# Nanobody substitutions at an acidic site on a barstar-like protein

An aspartate sits near the start of a helix on a barstar (barnase inhibitor) domain-containing protein from Chitinimonas, with a loop on one side and a hydrophobic patch on the other. More acidic residues follow along the helix, and together these features make the site for our nanobody.

Target sequence: MPLIRIEFVNVSQVEDFYEQLEGQLELDYEMGHSLDAVYDVLTDTEGTIELVWHDAGFSRVALGDWFLRVMDVLNIVSTERDDLTVTLD

Starting nanobody: EVQLVESGGGVVQPGGSLRLSCAASGFDVQGYRMEWVRQAPGKGPEWVSSIRGRRGRKLYADSVKGRFTISRDNSKNTLYLQMNSLRPEDTALYYCARGARFFDFFDDNPYDYSSQGTLVTVSS

Here is the predicted structure of the unmutated complex.
């Protein structure tokens, strides 16, 4: 099974997150820019996912409540598959 | 620009069939949760069916399960609703909608774009 490493760097706006996620997943379609779409692509992705969010404290301040919502999505996906790890640096 | 344009409504006898289409532009239907919603005269909107994810996971309201089939053609960027064994209570304005949010507590509307709707009348 492939190992997929996703790294978020300098995420200060919601669109930064979607663009970086989409850019690292090598999809054959255009990912939607919504939390529903994040759930879908992460649950559809085959292989082990290692997601690293660099400077997450900065992103939390910059994104506000939206940061908490995307964390909720990541937590839900983690309960539905055991091969997704999320690291907040 | 995001647009959703539906077609295929009309008058049909009970037990009959109709196929609704929803052509999307400005986004990839495969990238979003897509839904059919209906609104009967004098009633509020009722969710009918949804399709989501790369594999096209489908869900249906209990009232239409086994009679309606949602599908999409990604090459045409088009959503479909095949409605079989139609009943008078299926009479409604049907529209397609794009799901935009996951647990948004600000707004009771879970859709950011919807079509104008096409009328389906099931009558003898």
């Amino acid at each position: 099974m492939p190992l997929i490493r996703i790294e978020f760097v300098n995420v200060s706006q919601v669109e930064d997150f979607y663009e970086q996620l989409e850019g690292q997943l090598e999809l054959d379609y255009e990912m939607g820019h919504s939390l529903d779409a994040v759930y879908d692509v992460l649950t559809d992705t085959e292989g082990t996912i290692e997601l690293v969010w660099h400077d997450a404290g900065f992103s939390r301040v910059a994104l506000g409540d939206w940061f908490l919502r995307v964390m909720d999505v990541l937590n839900i996906v983690s309960t539905e598959r055991d091969d997704l790890t999320v690291t907040l640096d | 620009e995001v647009q959703l344009v539906e077609s295929g409504g009309g008058v049909v006898q009970p037990g009959g069939s109709l196929r609704l289409s929803c052509a999307a532009s400005g986004f990839d239907v495969q990238g979003y949760r897509m839904e059919w919603v209906r609104q009967a005269p004098g009633k509020g909107p009722e969710w009918v069916s949804s399709i989501r994810g790369r594999r096209g996971r489908k869900l249906y309201a209990d009232s239409v399960k086994g009679r309606f089939t949602i599908s999409r053609d990604n090459s045409k960027n088009t959503l479909y609703l095949q409605m079989n064994s139609l009943r008078p209570e299926d009479t409604a304005l049907y529209y397609c909608a794009r799901g935009a949010r996951f647990f948004d507590f600000f707004d009771d509307n879970p859709y950011d774009y919807s079509s104008q709707g096409t009328l389906v009348t099931v009558s003898s």

That aspartate is target D36, and in the starting model it pairs with binder R33 and R52. Binder residues 28 to 32 run beside the loop, while binder F102 and F103 rest on the patch. Numbering is sequential along each chain and follows no antibody scheme.

Every structure here, like every gain, loss or tie, is a computational estimate rather than a measurement. Each candidate is built on and compared with the working design, meaning the best one so far.

Candidate 1. Binder Y32 lies against target G32 and hydrogen-bonds to the backbone of target H33. After Y32S, does the binder attach better than before? Prediction: no, it attaches less well. The model cannot place this variant reliably. Serine keeps a hydroxyl, but it is probably too short to reach the same backbone and has no ring to cover the glycine.

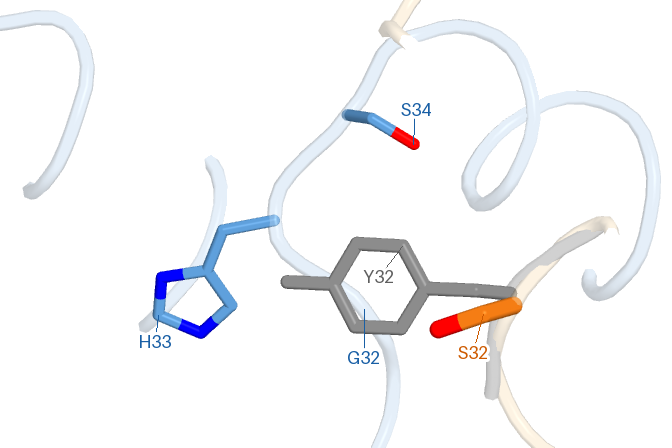
Y32S overlaid on the earlier pose beside target G32, H33 and S34, with the old side chain gray, the new one orange and target residues blue. Throughout, dashed lines are the polar contacts of just the one model drawn; the discussion ignores those that don't recur across predictions.

Candidate 2. Binder D28 hydrogen-bonds to the backbone of E30 in the target loop. What happens to affinity with D28L? Prediction: affinity falls. No dependable pose emerges. A leucine side chain cannot make that hydrogen bond, and it presumably offers the charged glutamate little in exchange.

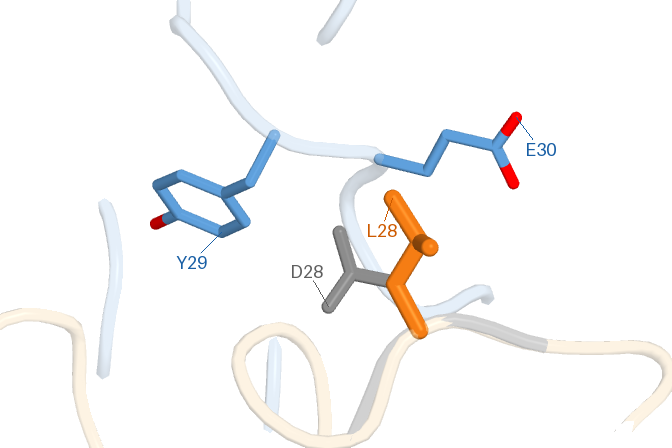
D28L laid onto the earlier pose, near target Y29 and E30.

Candidate 3. Binder G53 only grazes D40 and D44 on the target helix. With G53H, would the complex be more or less stable? Prediction: less stable. The variant's placement is uncertain. Glycine fits where other residues cannot, so an imidazole ring may crowd the helix or strain the binder's own loop.

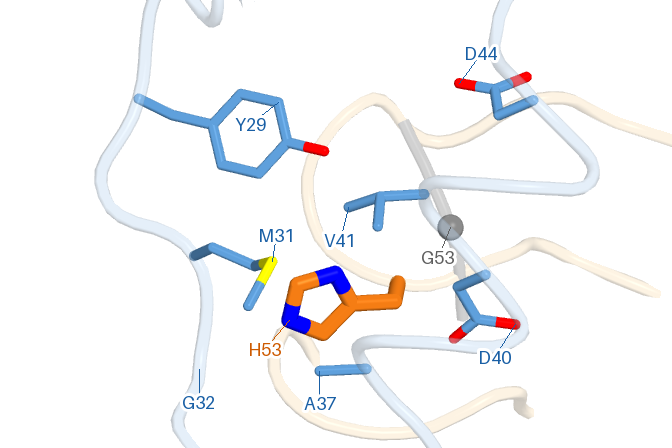
G53H among target residues including M31, A37, D40 and D44.

Candidate 4. Y32H puts a smaller ring where the binder's tyrosine meets target G32 and the H33 backbone. Does it compromise binding relative to the working design? Prediction: yes, it does. The new contacts cannot be read with confidence. Histidine is aromatic and can hydrogen-bond, which suggests that tyrosine's particular length and hydroxyl position matter.

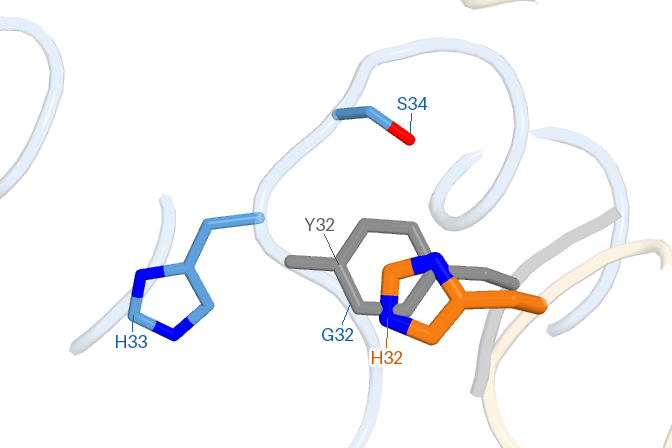
Y32H beside target G32, H33 and S34.

Candidate 5. Binder Q30 rests against Y29 in the target loop. Is Q30W neutral as far as binding goes? Prediction: no, it is detrimental. The model settles on no trustworthy arrangement. Two aromatic rings can stack well given room and the proper angle, but tryptophan may be too bulky and rigid for the space glutamine uses.

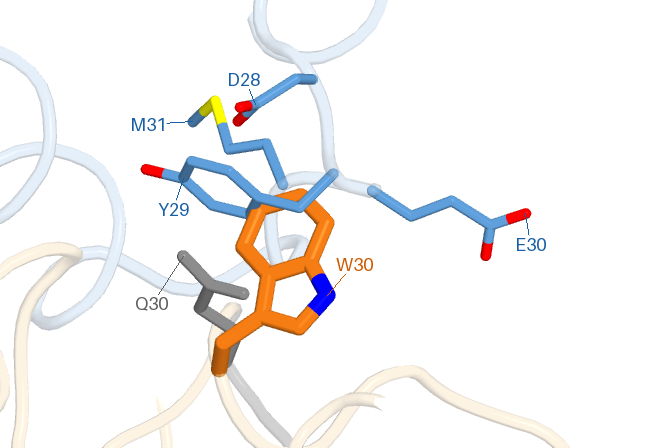
Q30W superimposed on the earlier pose, with target D28, Y29, E30 and M31.

Candidate 6. Binder F102 nestles among target L35, D36, Y39, V73 and I76. Does F102R help the binder attach? Prediction: no, it attaches less well. Its position on the target becomes unclear. Arginine might seem to suit an acidic protein, but this patch is mostly hydrophobic, and burying a charge there probably costs more than target D36 can repay.

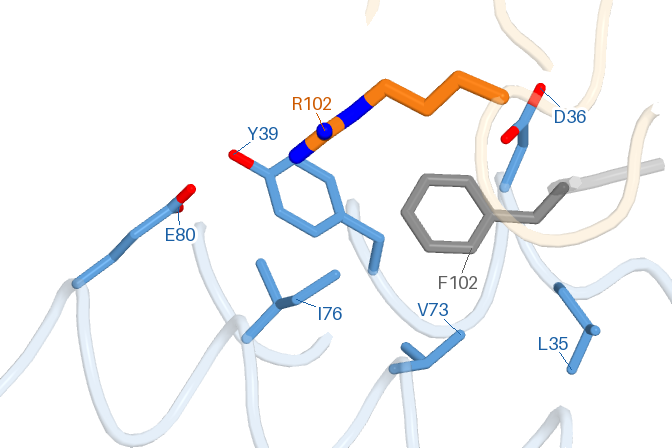
F102R with target L35, D36, Y39, V73, I76 and E80.

Candidate 7. Binder R52 forms salt bridges with target D36 and D40 and leans on Y39 and D40. How does affinity respond to R52N? Prediction: it falls. There is no reliable structure to inspect. Short, neutral asparagine gives up the charge pairing and probably cannot span two aspartates a helical turn apart.

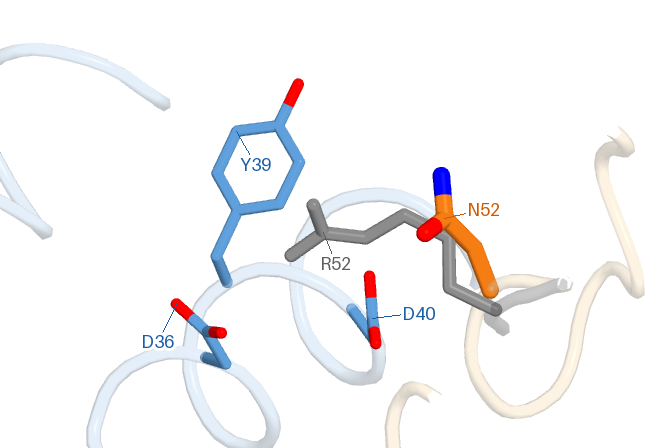
R52N placed on the earlier pose, facing target D36, Y39 and D40.

Candidate 8. Binder G31 makes a backbone-to-backbone hydrogen bond with target G32. Would G31L leave the complex more or less stable? Prediction: less stable. The model cannot say where this variant sits. Although the bond needs no side chain, it does need the two backbones close together, and leucine may push them apart.

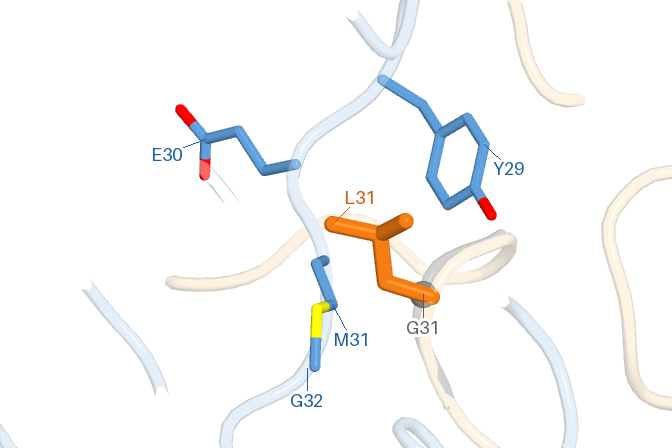
G31L overlaid on the earlier pose, along target Y29, E30, M31 and G32.

Candidate 9. Binder D28 and Y32 hydrogen-bond to the target backbone at E30 and H33, and the tyrosine also covers target G32. Does D28S/Y32H compromise binding? Prediction: yes, binding suffers. Neither new residue can be placed with confidence. Y32H is unfavorable alone and could account for the loss, so the pair says little about serine at position 28.

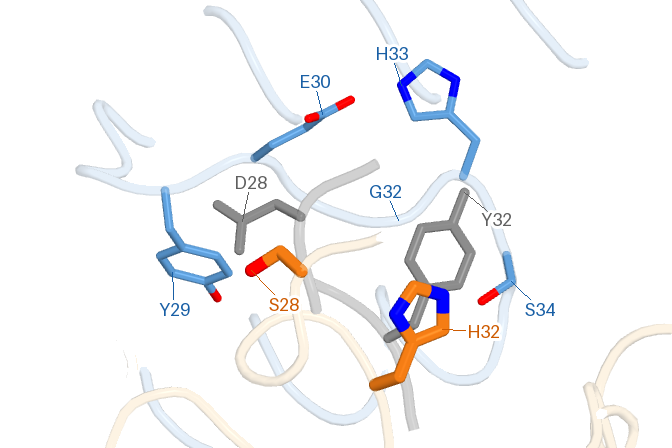
D28S/Y32H with target Y29, E30, G32, H33 and S34.

Candidate 10. Binder R33 forms a salt bridge with target D36. Is R33Y a neutral substitution? Prediction: no, it hurts binding. No convincing pose results. Tyrosine can donate a hydrogen bond to a carboxylate, but it lacks the positive charge that this aspartate appears to favor.

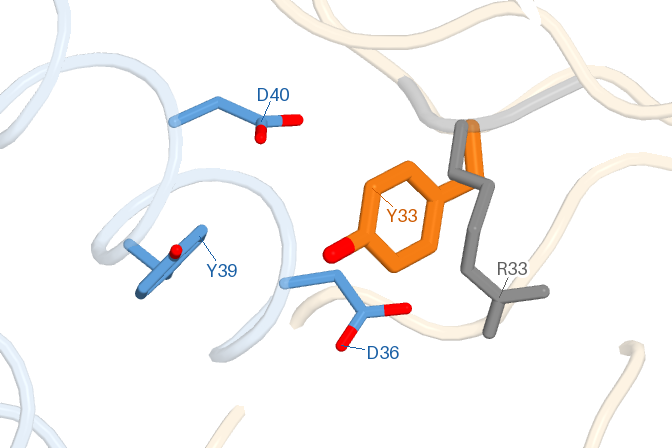
R33Y laid onto the earlier pose, near target D36, Y39 and D40.

Candidate 11. G31S adds a small polar side chain where the binder's backbone bonds to that of target G32. Does the binder now attach better? Prediction: no, it attaches less well. The geometry of the complex is unresolved. With serine and leucine both losing ground, the position may need glycine's unusual backbone angles, or may have no room for any side chain.

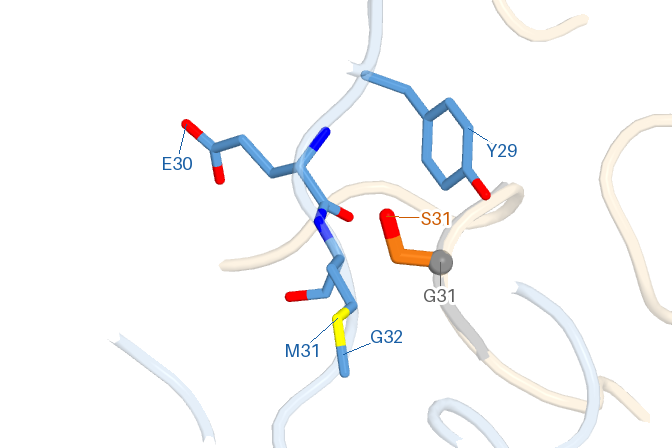
G31S superimposed on the earlier pose, beside target Y29, E30, M31 and G32.

Candidate 12. D28K reverses the charge of the binder residue that hydrogen-bonds to the backbone of target E30. What happens to affinity? Prediction: affinity rises, and D28K enters the working design. The lysine lies against E30, and the hydrogen bond is gone. No salt bridge appears, so the likely benefit is a better general charge match with the acidic loop. That would also explain why uncharged leucine does not help.

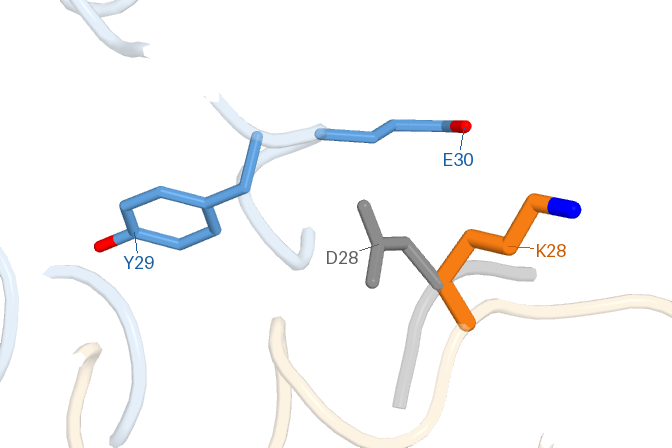
D28K beside target Y29 and E30.

Candidate 13. With K28 in place, binder Y32 touches target S34 as well as G32 and still bonds to the H33 backbone. Would Y32S make this complex more or less stable? Prediction: much less stable. The variant has no dependable placement. The better charge match nearby apparently cannot make up for losing the tyrosine's reach and packing.

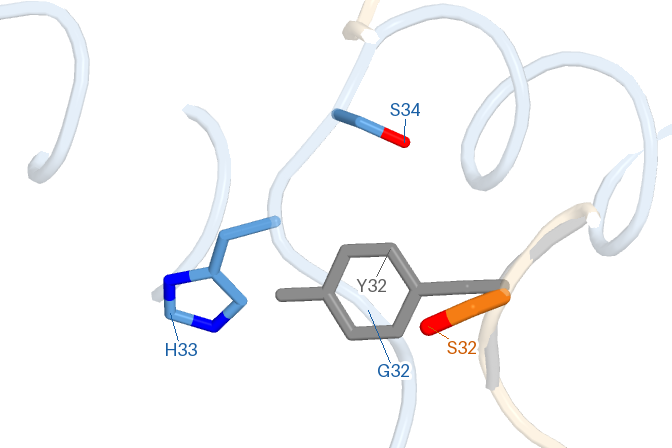
Y32S placed on the earlier design's pose, with target G32, H33 and S34.

Candidate 14. Binder K28 rests on target E30, while binder G53 lightly brushes target D40 and D44. Does K28S/G53K compromise binding? Prediction: yes, severely. The model offers no firm pose. The pair removes a helpful lysine and puts a long side chain where space may be tight, and their shares of the loss cannot be separated.

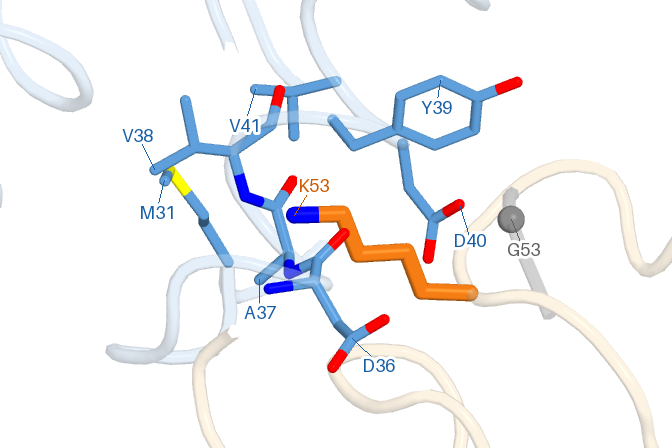
G53K overlaid on the earlier pose, among target residues including M31, D36, A37 and D40.

Candidate 15. R33K keeps the positive charge of the binder residue paired with target D36 but changes its shape. Is it neutral for binding? Prediction: no, it is beneficial, and the working design takes it on. K33 retains the salt bridge and also packs against D36, while binder F103 gains a contact with target D72. The slimmer lysine may fit better beside an aspartate it shares with binder R52, while supplying the charge that tyrosine lacks.

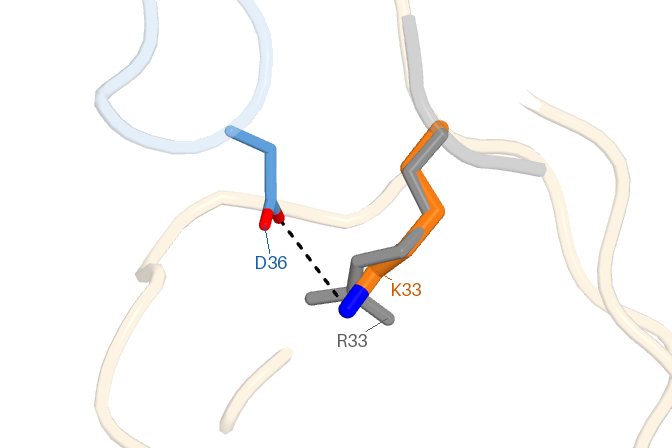
R33K next to target D36.

Candidate 16. Binder A100 makes only glancing contact with target S34, L35 and D36. After A100Y, does the binder attach better? Prediction: no, it attaches less well. The tyrosine merely skims D36, and binder Y32 loses its packing against target S34. Binder R101 also ends its close approach to the like-charged target R69, but any relief seems insufficient. The large ring probably disturbs its neighbors without adding useful contact.

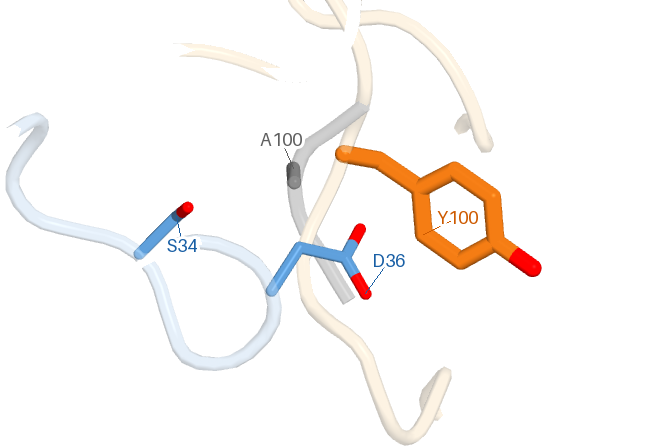
A100Y near target S34 and D36.

Candidate 17. Neither binder R55 nor K58 holds a lasting contact with the target in the working design, although R55 pairs with target E46 in the starting model. What does R55G/K58T do to affinity? Prediction: affinity rises, and both substitutions are carried forward. The new residues make no consistent contact either, so the contacts do not explain the gain. A change in loop shape is possible, but neither substitution can be credited alone.

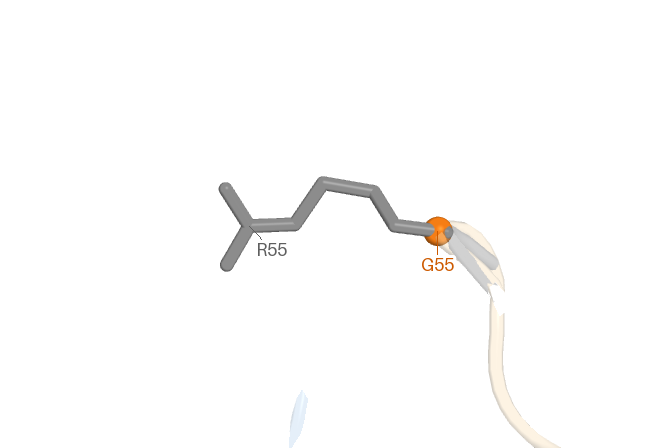
R55G, with no target residue close enough to be drawn.

Candidate 18. Binder F103 now rests on target I76 in the hydrophobic patch. If F103M goes in, is the complex more or less stable? Prediction: about equally stable, so the working design keeps phenylalanine. Methionine touches the same isoleucine, suggesting that a flexible nonpolar chain serves here about as well as a ring.

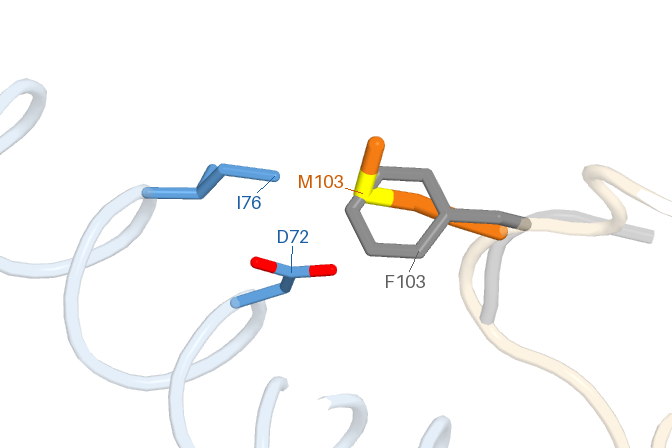
F103M with target D72 and I76.

Candidate 19. Binder Q30 lies against target Y29, and binder A100 now shares a backbone hydrogen bond with target L35. Does Q30I/A100K compromise binding relative to the working design? Prediction: yes, by a wide margin. No credible pose is found. Branched isoleucine may fit the loop poorly, or lysine may crowd the backbone contact, but neither is tested alone.

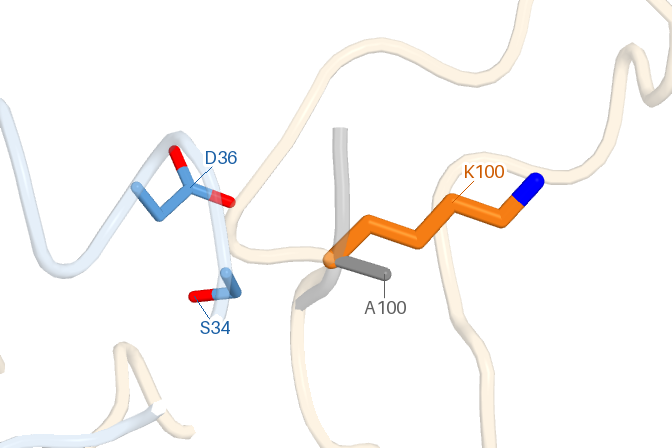
A100K laid onto the earlier pose, near target S34 and D36.

The best design overall is candidate 17, which carries D28K/R33K/R55G/K58T. It is predicted to bind far better than the starting nanobody, with moderate confidence in the modelled interface.

Final nanobody: EVQLVESGGGVVQPGGSLRLSCAASGFKVQGYKMEWVRQAPGKGPEWVSSIRGRGGRTLYADSVKGRFTISRDNSKNTLYLQMNSLRPEDTALYYCARGARFFDFFDDNPYDYSSQGTLVTVSS

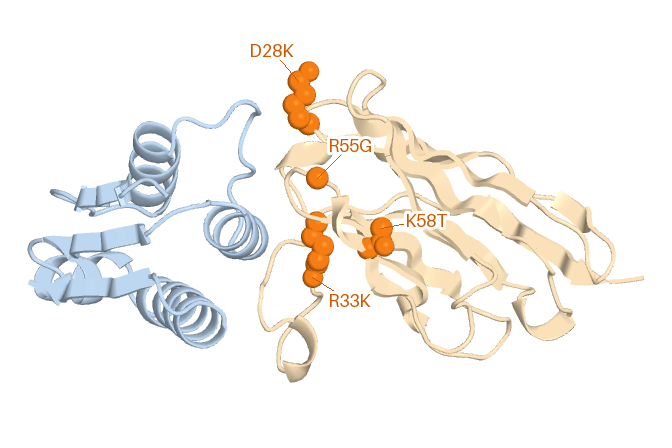
The whole final complex, with the target pale blue, the binder pale orange and the side chains that differ from the start shown as orange spheres.

So what does this target want from a binder? Along its acidic helix, the predictions favor well-placed positive charge. Binder K33 pairs with target D36, and binder R52 spans target D36 and D40. The final model also has salt bridges from binder R54 to target D28, binder R57 to target D40 and D44, and binder D107 to target R69, though no candidate tests them. Placement seems to matter more than total charge, since replacing binder R55 and K58 together improves predicted binding.

Along the target loop, the predictions favor a close fit: lysine at binder position 28, glutamine over tryptophan at 30, glycine at 31 for the backbone bond, and tyrosine at 32 for both packing and hydrogen bonding. On the hydrophobic patch they favor phenylalanine at binder position 102, with either phenylalanine or methionine at 103.

The same predictions argue against putting a charge at binder position 102, removing the charge at 33 or 52, or shortening Y32. They also discourage adding bulk at binder G31, G53 and A100, where every candidate with a larger residue fares worse. A small residue that hardly contacts the target does not necessarily mark a space to fill.